# Designing an antibody Fv against a RelE/ParE family toxin

The target was a type II toxin-antitoxin system RelE/ParE family toxin from Chloroflexota.

Target sequence: MYEVILNKDAMRAMDKMPPKARERAFKLLERLKKEPQQGKRLHGELEGLLSLRLGLRRIVYEIDNKQNLIVIHAIGPRGDIYKR

Starting Fv, numbered sequentially along each chain: VH: QVQLVQSGGEVKKPGASVKVSCKASGYTLSRRAISWVRQAPGQGLEWMGWILPVLGATNYEQKFQGRVTMTTDTSTGTAYMELRSLTSDDTAVYYCARHAEGGPYSSVYYPLDVWGQGTTVTVSS VL: DIQLTQSPDSLAVSLGERATINCKSSQSLSQSTSTRNFLAWYQQKPGQPPKLLIYWADKRESGVPDRFSGSGSGTDFTLTISSLQAEDVAVYYCQQFYDEPFTFGGGTKVDIK

Here is the predicted structure of the unmutated complex.
Amino acid sequence: MYEVILNKDAMRAMDKMPPKARERAFKLLERLKKEPQQGKRLHGELEGLLSLRLGLRRIVYEIDNKQNLIVIHAIGPRGDIYKR
Amino acid sequence: QVQLVQSGGEVKKPGASVKVSCKASGYTLSRRAISWVRQAPGQGLEWMGWILPVLGATNYEQKFQGRVTMTTDTSTGTAYMELRSLTSDDTAVYYCARHAEGGPYSSVYYPLDVWGQGTTVTVSS
Amino acid sequence: DIQLTQSPDSLAVSLGERATINCKSSQSLSQSTSTRNFLAWYQQKPGQPPKLLIYWADKRESGVPDRFSGSGSGTDFTLTISSLQAEDVAVYYCQQFYDEPFTFGGGTKVDIK
């Protein structure tokens, strides 16, 4: 039902991943299409975004329920992925 | 009823600056990115850049980098584009345009669904 | 930068006949994670701002007559007007929103024959 699109930074992060990590990321994105709300809601300045764990990385995303899209904003190490 | 209403046309000398305003109504300006697009007489559309108010972020096309500043005033619901060091090549109609529905962070990756009426800037010696 | 090449530069079509406009991208406008293509079509009538017709290559914007349709994927895209009306005389632009700068095609002028 939902489709996933990646912004420029997220695409770059996917391209830099080792092949096994990239495979895990693709599988997680497929699961996200089925269960968009599975991430943790972020608060404060990041209100409206969700975060989901991918091993040592986090995925930060936004859901567009009107267009049935999930937009991936960032994928990266947990300590600095969205600086806030 | 969503509208973008732009400031009136301007005539400028080479080397001057121009600042065009774009007032949003019918929606909350901070919820959507705004792009600026220009069109020289008899020519096609040229994308100049976007501003994403929720993050205070901008992205400018390379040829305008250093000459353009895009800002918003969320208290008045108004976007601005300032273009400096004008030359005759900058003579064009300048449009502001809203990115379509998305979340406030993702709207830059959606097309331009509402356009202002355009502001004609003429640069002549 | 992604370049969009429109063809033809202009065409004349009899009222009620089909008009076909092509847009070719210098690189794919789709991601491996999605079936969506990051391409939009706009109509611009003389003295007016552009108007969004089609987005994600094949989705019609609200209020756009169903004689307008978009198709294609990857690098090759088409806007079709199935039965040209007088009010369809305009210049048509494609735009990619895959990656900045969000470039436009050069435009295709459609006239009544």

Every structure and effect on binding described here was computationally predicted, not measured.

## CDR-H3 and the neighbouring loops

The first candidate, VH Glu101Ala in CDR-H3, ranked higher than the starting design. The glutamate had only grazed target Asp64 and Lys66, and alanine stayed marginally in touch with Asp64. Removing a negative charge near that aspartate may have eased repulsion. Among other shifts, VH Ser107 gained a hydrogen bond to target Asn7, and VH Leu55 met target Arg84. This candidate became the working design.

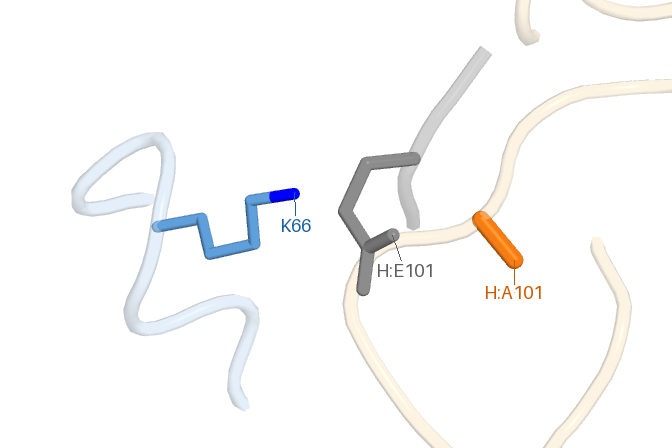
VH Glu101Ala near target Lys66, with the old side chain in gray, the new one in orange and the target in blue. Only one of the repeated predictions is pictured each time, with dashes for its possible hydrogen bonds; the text follows the consensus of the predictions, so the two can differ.

VH Tyr110Asn, in the same loop, was predicted to diminish binding. Tyrosine had hydrogen-bonded to target Asp64 while resting against Val71, whereas asparagine merely brushed target Gln67. Although also polar, it probably lacked the reach and nonpolar surface to do either job. The salt bridge from VL Asp99 to target Lys8 disappeared too.

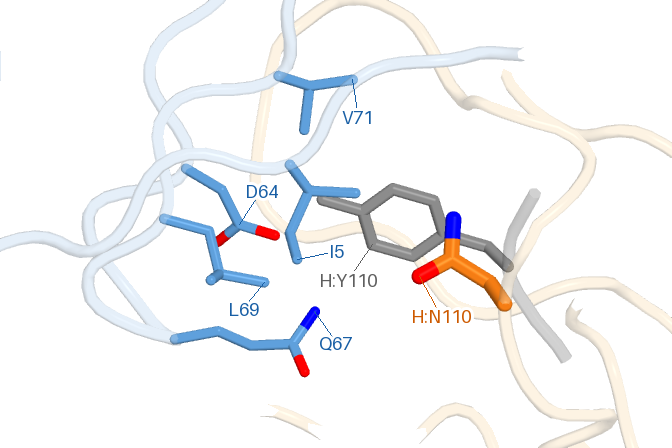
VH Tyr110Asn with target Ile5, Asp64, Gln67, Leu69 and Val71.

With VL Phe102Tyr in CDR-L3, the design ranked lower. Neither ring made steady contact with the target, yet VH Tyr105, Ser107 and Tyr110 lost hydrogen bonds to target Glu62, Asn7 and Asp64, respectively. The added hydroxyl may have disturbed how the Fv supported CDR-H3.

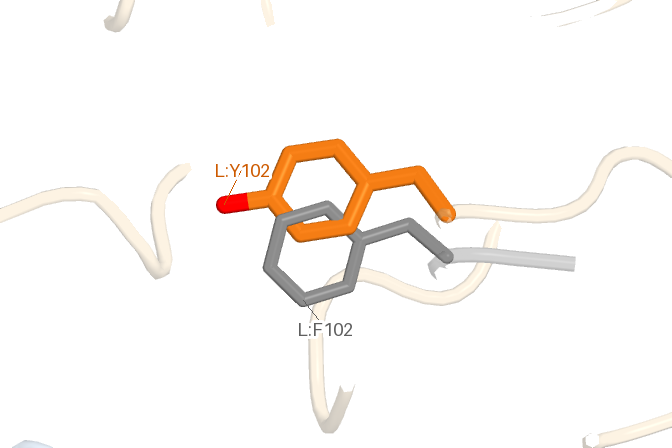
VL Phe102Tyr, with no target residue close enough to draw.

Next came VH Leu55Asp in CDR-H2, which ranked below the working design. Leucine had lain against Arg84 at the target's C-terminus, and aspartate hardly reached it. An acid beside an arginine can look attractive, but no salt bridge formed. The arginine's long side chain may have served better as a packing surface.

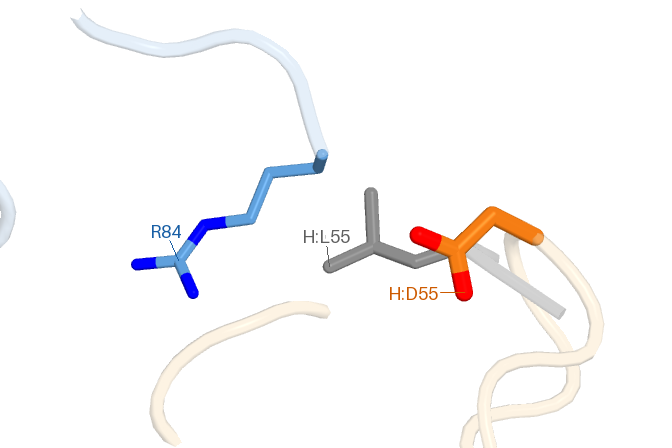
VH Leu55Asp beside target Arg84, with the old binder laid onto the new pose.

## The VL surface around target Ile5 and Lys8

VL Gln31Tyr in CDR-L1 was predicted to diminish binding sharply. Glutamine had hydrogen-bonded to the backbone of target Leu6 and nestled against Leu6 and Met11. Tyrosine touched target Ile5 and Met11 but made no such bond. An exposed strand backbone needs a precisely placed polar partner, and contact from a ring apparently could not compensate.

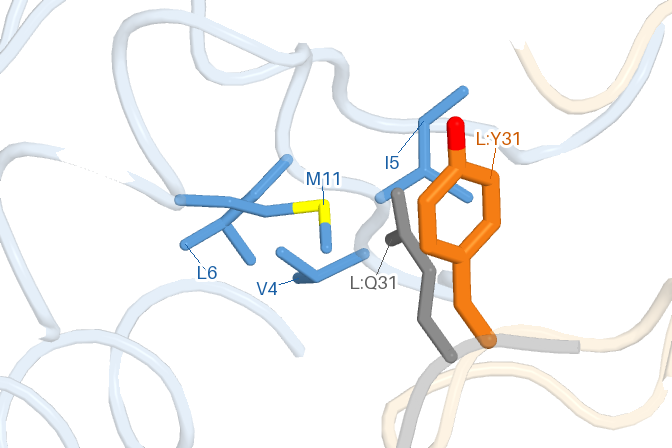
VL Gln31Tyr with target Val4, Ile5, Leu6 and Met11.

The candidate carrying VL Trp56Ser in CDR-L2 ranked far lower. The broad indole had covered target Ile5 and Leu69, both hydrophobic strand residues, while serine made no lasting contact. Uncovering this patch was the likely cost, and VH Tyr110 also lost its contact with target Val71.

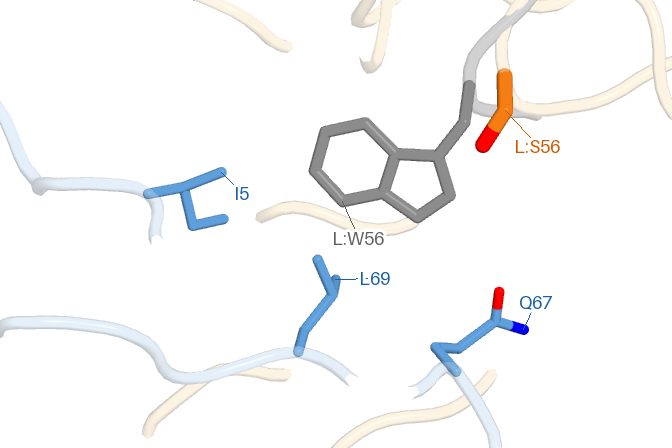
VL Trp56Ser with target Ile5, Gln67 and Leu69.

In CDR-L3, VL Asp99Gln diminished predicted binding. Aspartate had formed a salt bridge with Lys8, on a target helix, and the neutral glutamine only skimmed that lysine. The negative charge therefore seemed to supply something that a longer polar side chain could not.

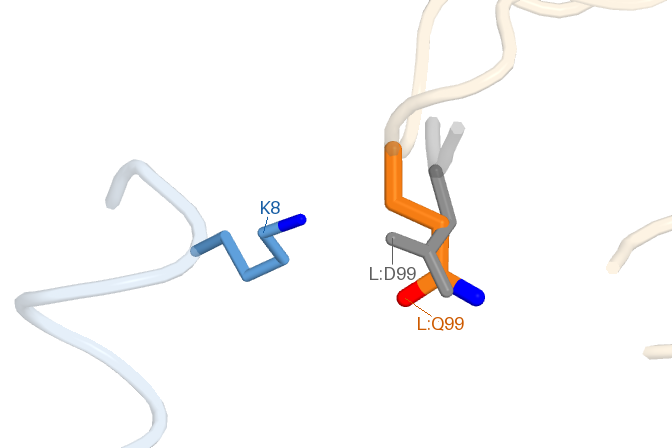
VL Asp99Gln beside target Lys8.

VL Phe38Leu, back in CDR-L1, ranked lower than the working design. Both side chains leaned on target Ile5, so the contact itself survived. The flat ring may have fitted that spot more snugly than the smaller, branched leucine.

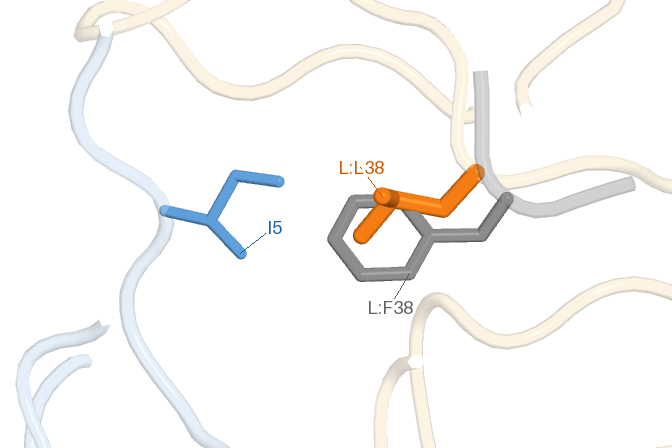
VL Phe38Leu beside target Ile5.

A framework mutation, VL Tyr55Gln, was predicted to diminish binding. Tyrosine had lain alongside Gln67, in a target loop, and hydrogen-bonded to it. The replacement kept only a faint contact, presumably because it was shorter and more flexible. Lying outside the CDRs did not put this residue outside the interface.

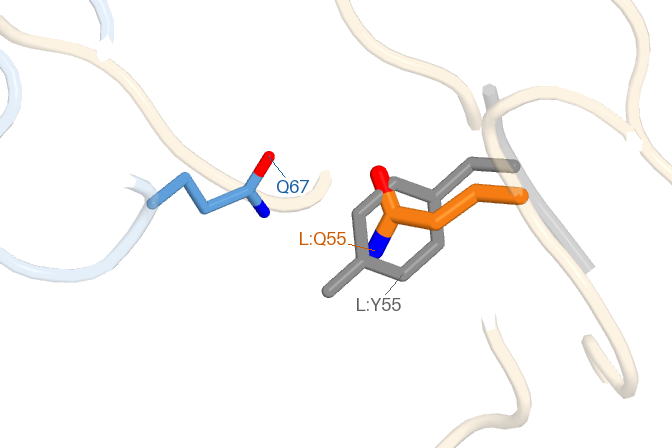
VL Tyr55Gln beside target Gln67.

VL Phe38Trp ranked far lower. Tryptophan still met target Ile5, but VL Trp56 lost its own contact with that residue, and VH Tyr110 parted from target Val71. The larger ring may have crowded its neighbours. Together with the leucine result, this suggested a space sized for phenylalanine.

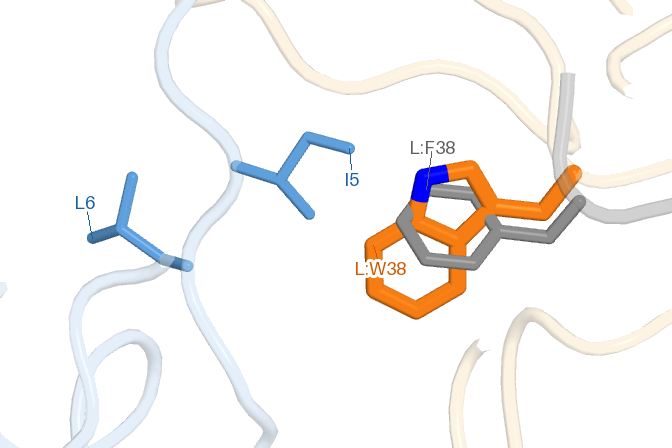
VL Phe38Trp with target Ile5 and Leu6.

## CDR3 positions behind the contact surface

VL Phe97Tyr in CDR-L3 was predicted to boost binding. Neither residue touched the target steadily, and the visible gain lay elsewhere, where VH Tyr110 settled against target Leu69. The hydroxyl may have helped position CDR-H3, though the contacts did not establish how. The mutation joined VH Glu101Ala in the working design.

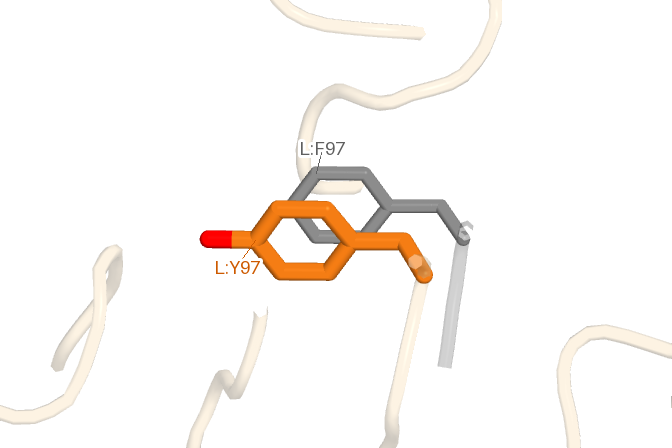
VL Phe97Tyr, with no target residue within drawing distance.

VL Phe102Tyr, tried again on this new background, ranked lower. The position again had no steady target contact, but VH Pro104 drew away from target Gly48, and VH Tyr110 from target Val71. The same added hydroxyl thus had opposite effects at VL positions 97 and 102, probably reflecting their different surroundings within the Fv.

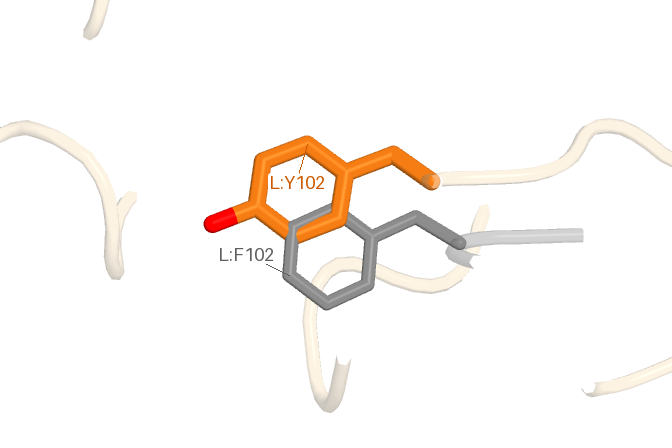
VL Phe102Tyr, with no target residue near enough to appear.

Predicted binding diminished with VH Leu112Met in CDR-H3. Neither side chain engaged the target consistently. Here too, VH Pro104 and Tyr110 lost contact with target Gly48 and Val71, although VH Tyr105 and Ser106 gained contacts with target Glu62. A shift in the loop was plausible, but these mixed changes gave no clear explanation.

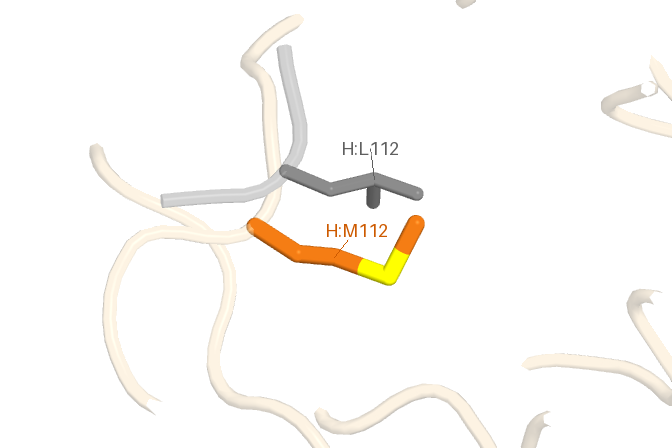
VH Leu112Met, with no target residue close enough to show.

## Along the target's N-terminal strand

The CDR-L1 mutation VL Ser34Val ranked far below the working design. Serine had hydrogen-bonded to target Glu3, whereas valine simply pressed against Glu3 and Val4. Replacing a hydroxyl with a branched hydrocarbon probably deprived the carboxylate of a partner while also shielding it from water.

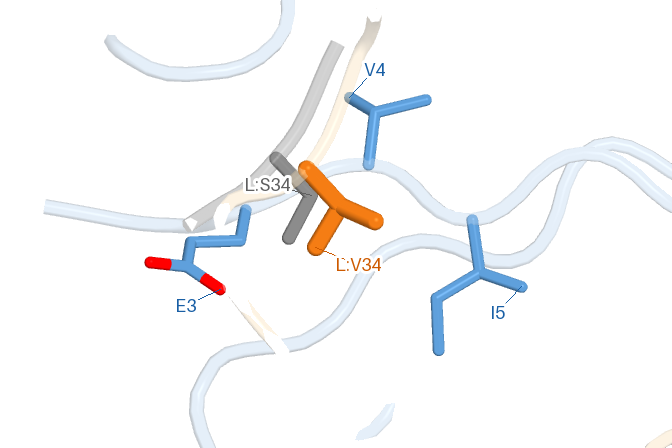
VL Ser34Val with target Glu3, Val4 and Ile5.

For VL Gln31Arg, predicted binding diminished greatly. Glutamine had fitted among target Ile5, Leu6 and Met11 while bonding to the Leu6 backbone. The arginine candidate could not be placed on the target with confidence, so its contacts could not be interpreted. Like the tyrosine result, this was consistent with a site suited to glutamine's size and neutral amide.

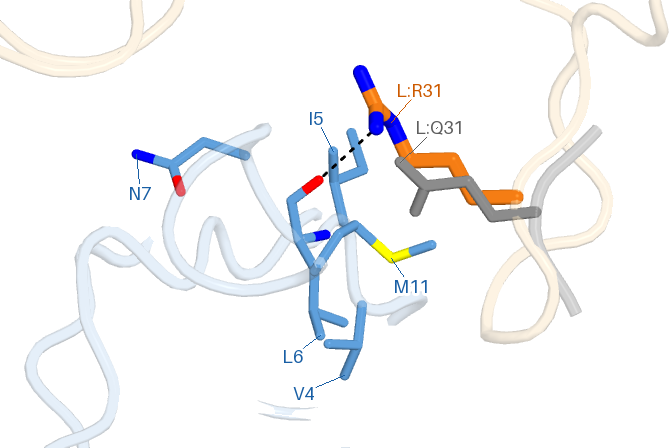
VL Gln31Arg with target Val4, Ile5, Leu6, Asn7 and Met11.

VH Tyr109Phe in CDR-H3 ranked lower. Tyrosine had rested against target Asn7 and Lys8, while phenylalanine kept Asn7 but traded Lys8 for Ile5 and Val71. Without its hydroxyl, the ring may have drifted toward the hydrophobic patch and competed with VH Tyr110, which lost its contact with target Val71.

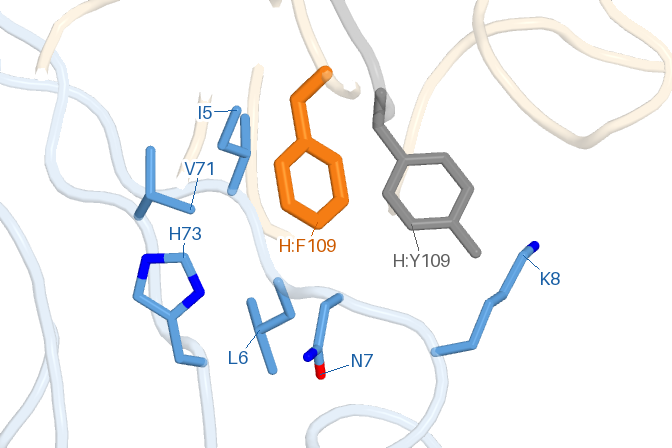
VH Tyr109Phe with target Ile5, Leu6, Asn7, Lys8, Val71 and His73.

VL Thr35Asn in CDR-L1 left the ranking essentially unchanged. Threonine's side-chain hydrogen bond to target Glu3 vanished, but its backbone bond remained, and the backbone of VL Arg36 gained a bond to the same glutamate. These changes may have cancelled out. The working design kept threonine.

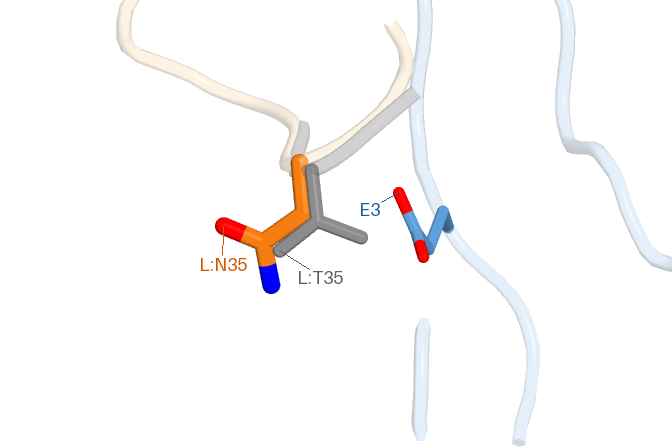
VL Thr35Asn beside target Glu3.

## The interface as a whole

The best design combined VH Glu101Ala with VL Phe97Tyr. It ranked far higher than the starting Fv, and its interface was predicted with moderate confidence.

Final sequence: VH: QVQLVQSGGEVKKPGASVKVSCKASGYTLSRRAISWVRQAPGQGLEWMGWILPVLGATNYEQKFQGRVTMTTDTSTGTAYMELRSLTSDDTAVYYCARHAAGGPYSSVYYPLDVWGQGTTVTVSS VL: DIQLTQSPDSLAVSLGERATINCKSSQSLSQSTSTRNFLAWYQQKPGQPPKLLIYWADKRESGVPDRFSGSGSGTDFTLTISSLQAEDVAVYYCQQYYDEPFTFGGGTKVDIK

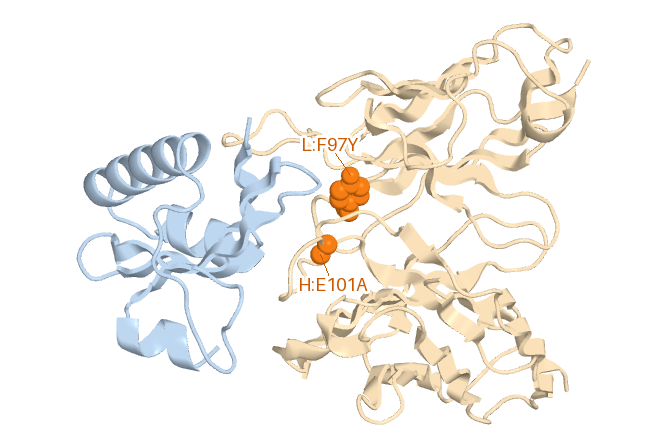
The whole final complex, with the target in pale blue, the binder in pale orange and the side chains changed by VH Glu101Ala and VL Phe97Tyr as orange spheres.

The predictions favored a binder that met the target's N-terminal strand with well-placed polar groups: glutamine at VL 31 for the Leu6 backbone, and a small hydroxyl at VL 34 for Glu3. VL 35 accepted either threonine or asparagine. Over the target's hydrophobic patch of Ile5, Leu69 and Val71, they favored the aromatic VL Phe38, VL Trp56 and VH Tyr110, the last also reaching target Asp64.

Around that patch, the preferred partners were an acid at VL 99 for target Lys8, tyrosine at VL 55 for target Gln67, tyrosine at VH 109 for target Asn7 and Lys8, and leucine at VH 55 for target Arg84. VH Tyr105, VL Thr33 and VL Arg36 also lay in the modelled interface, but were never varied.

Both gains came at positions with little or no direct contact, where the predictions favored alanine over an acid at VH 101 and tyrosine over phenylalanine at VL 97. They also favored keeping VL Phe102 and VH Leu112. The changes to avoid, by these predictions, were shrinking the contacting aromatics, enlarging VL Phe38, neutralizing VL Asp99, and trading the hydrogen bonds of VL Gln31 or Ser34 for bulk.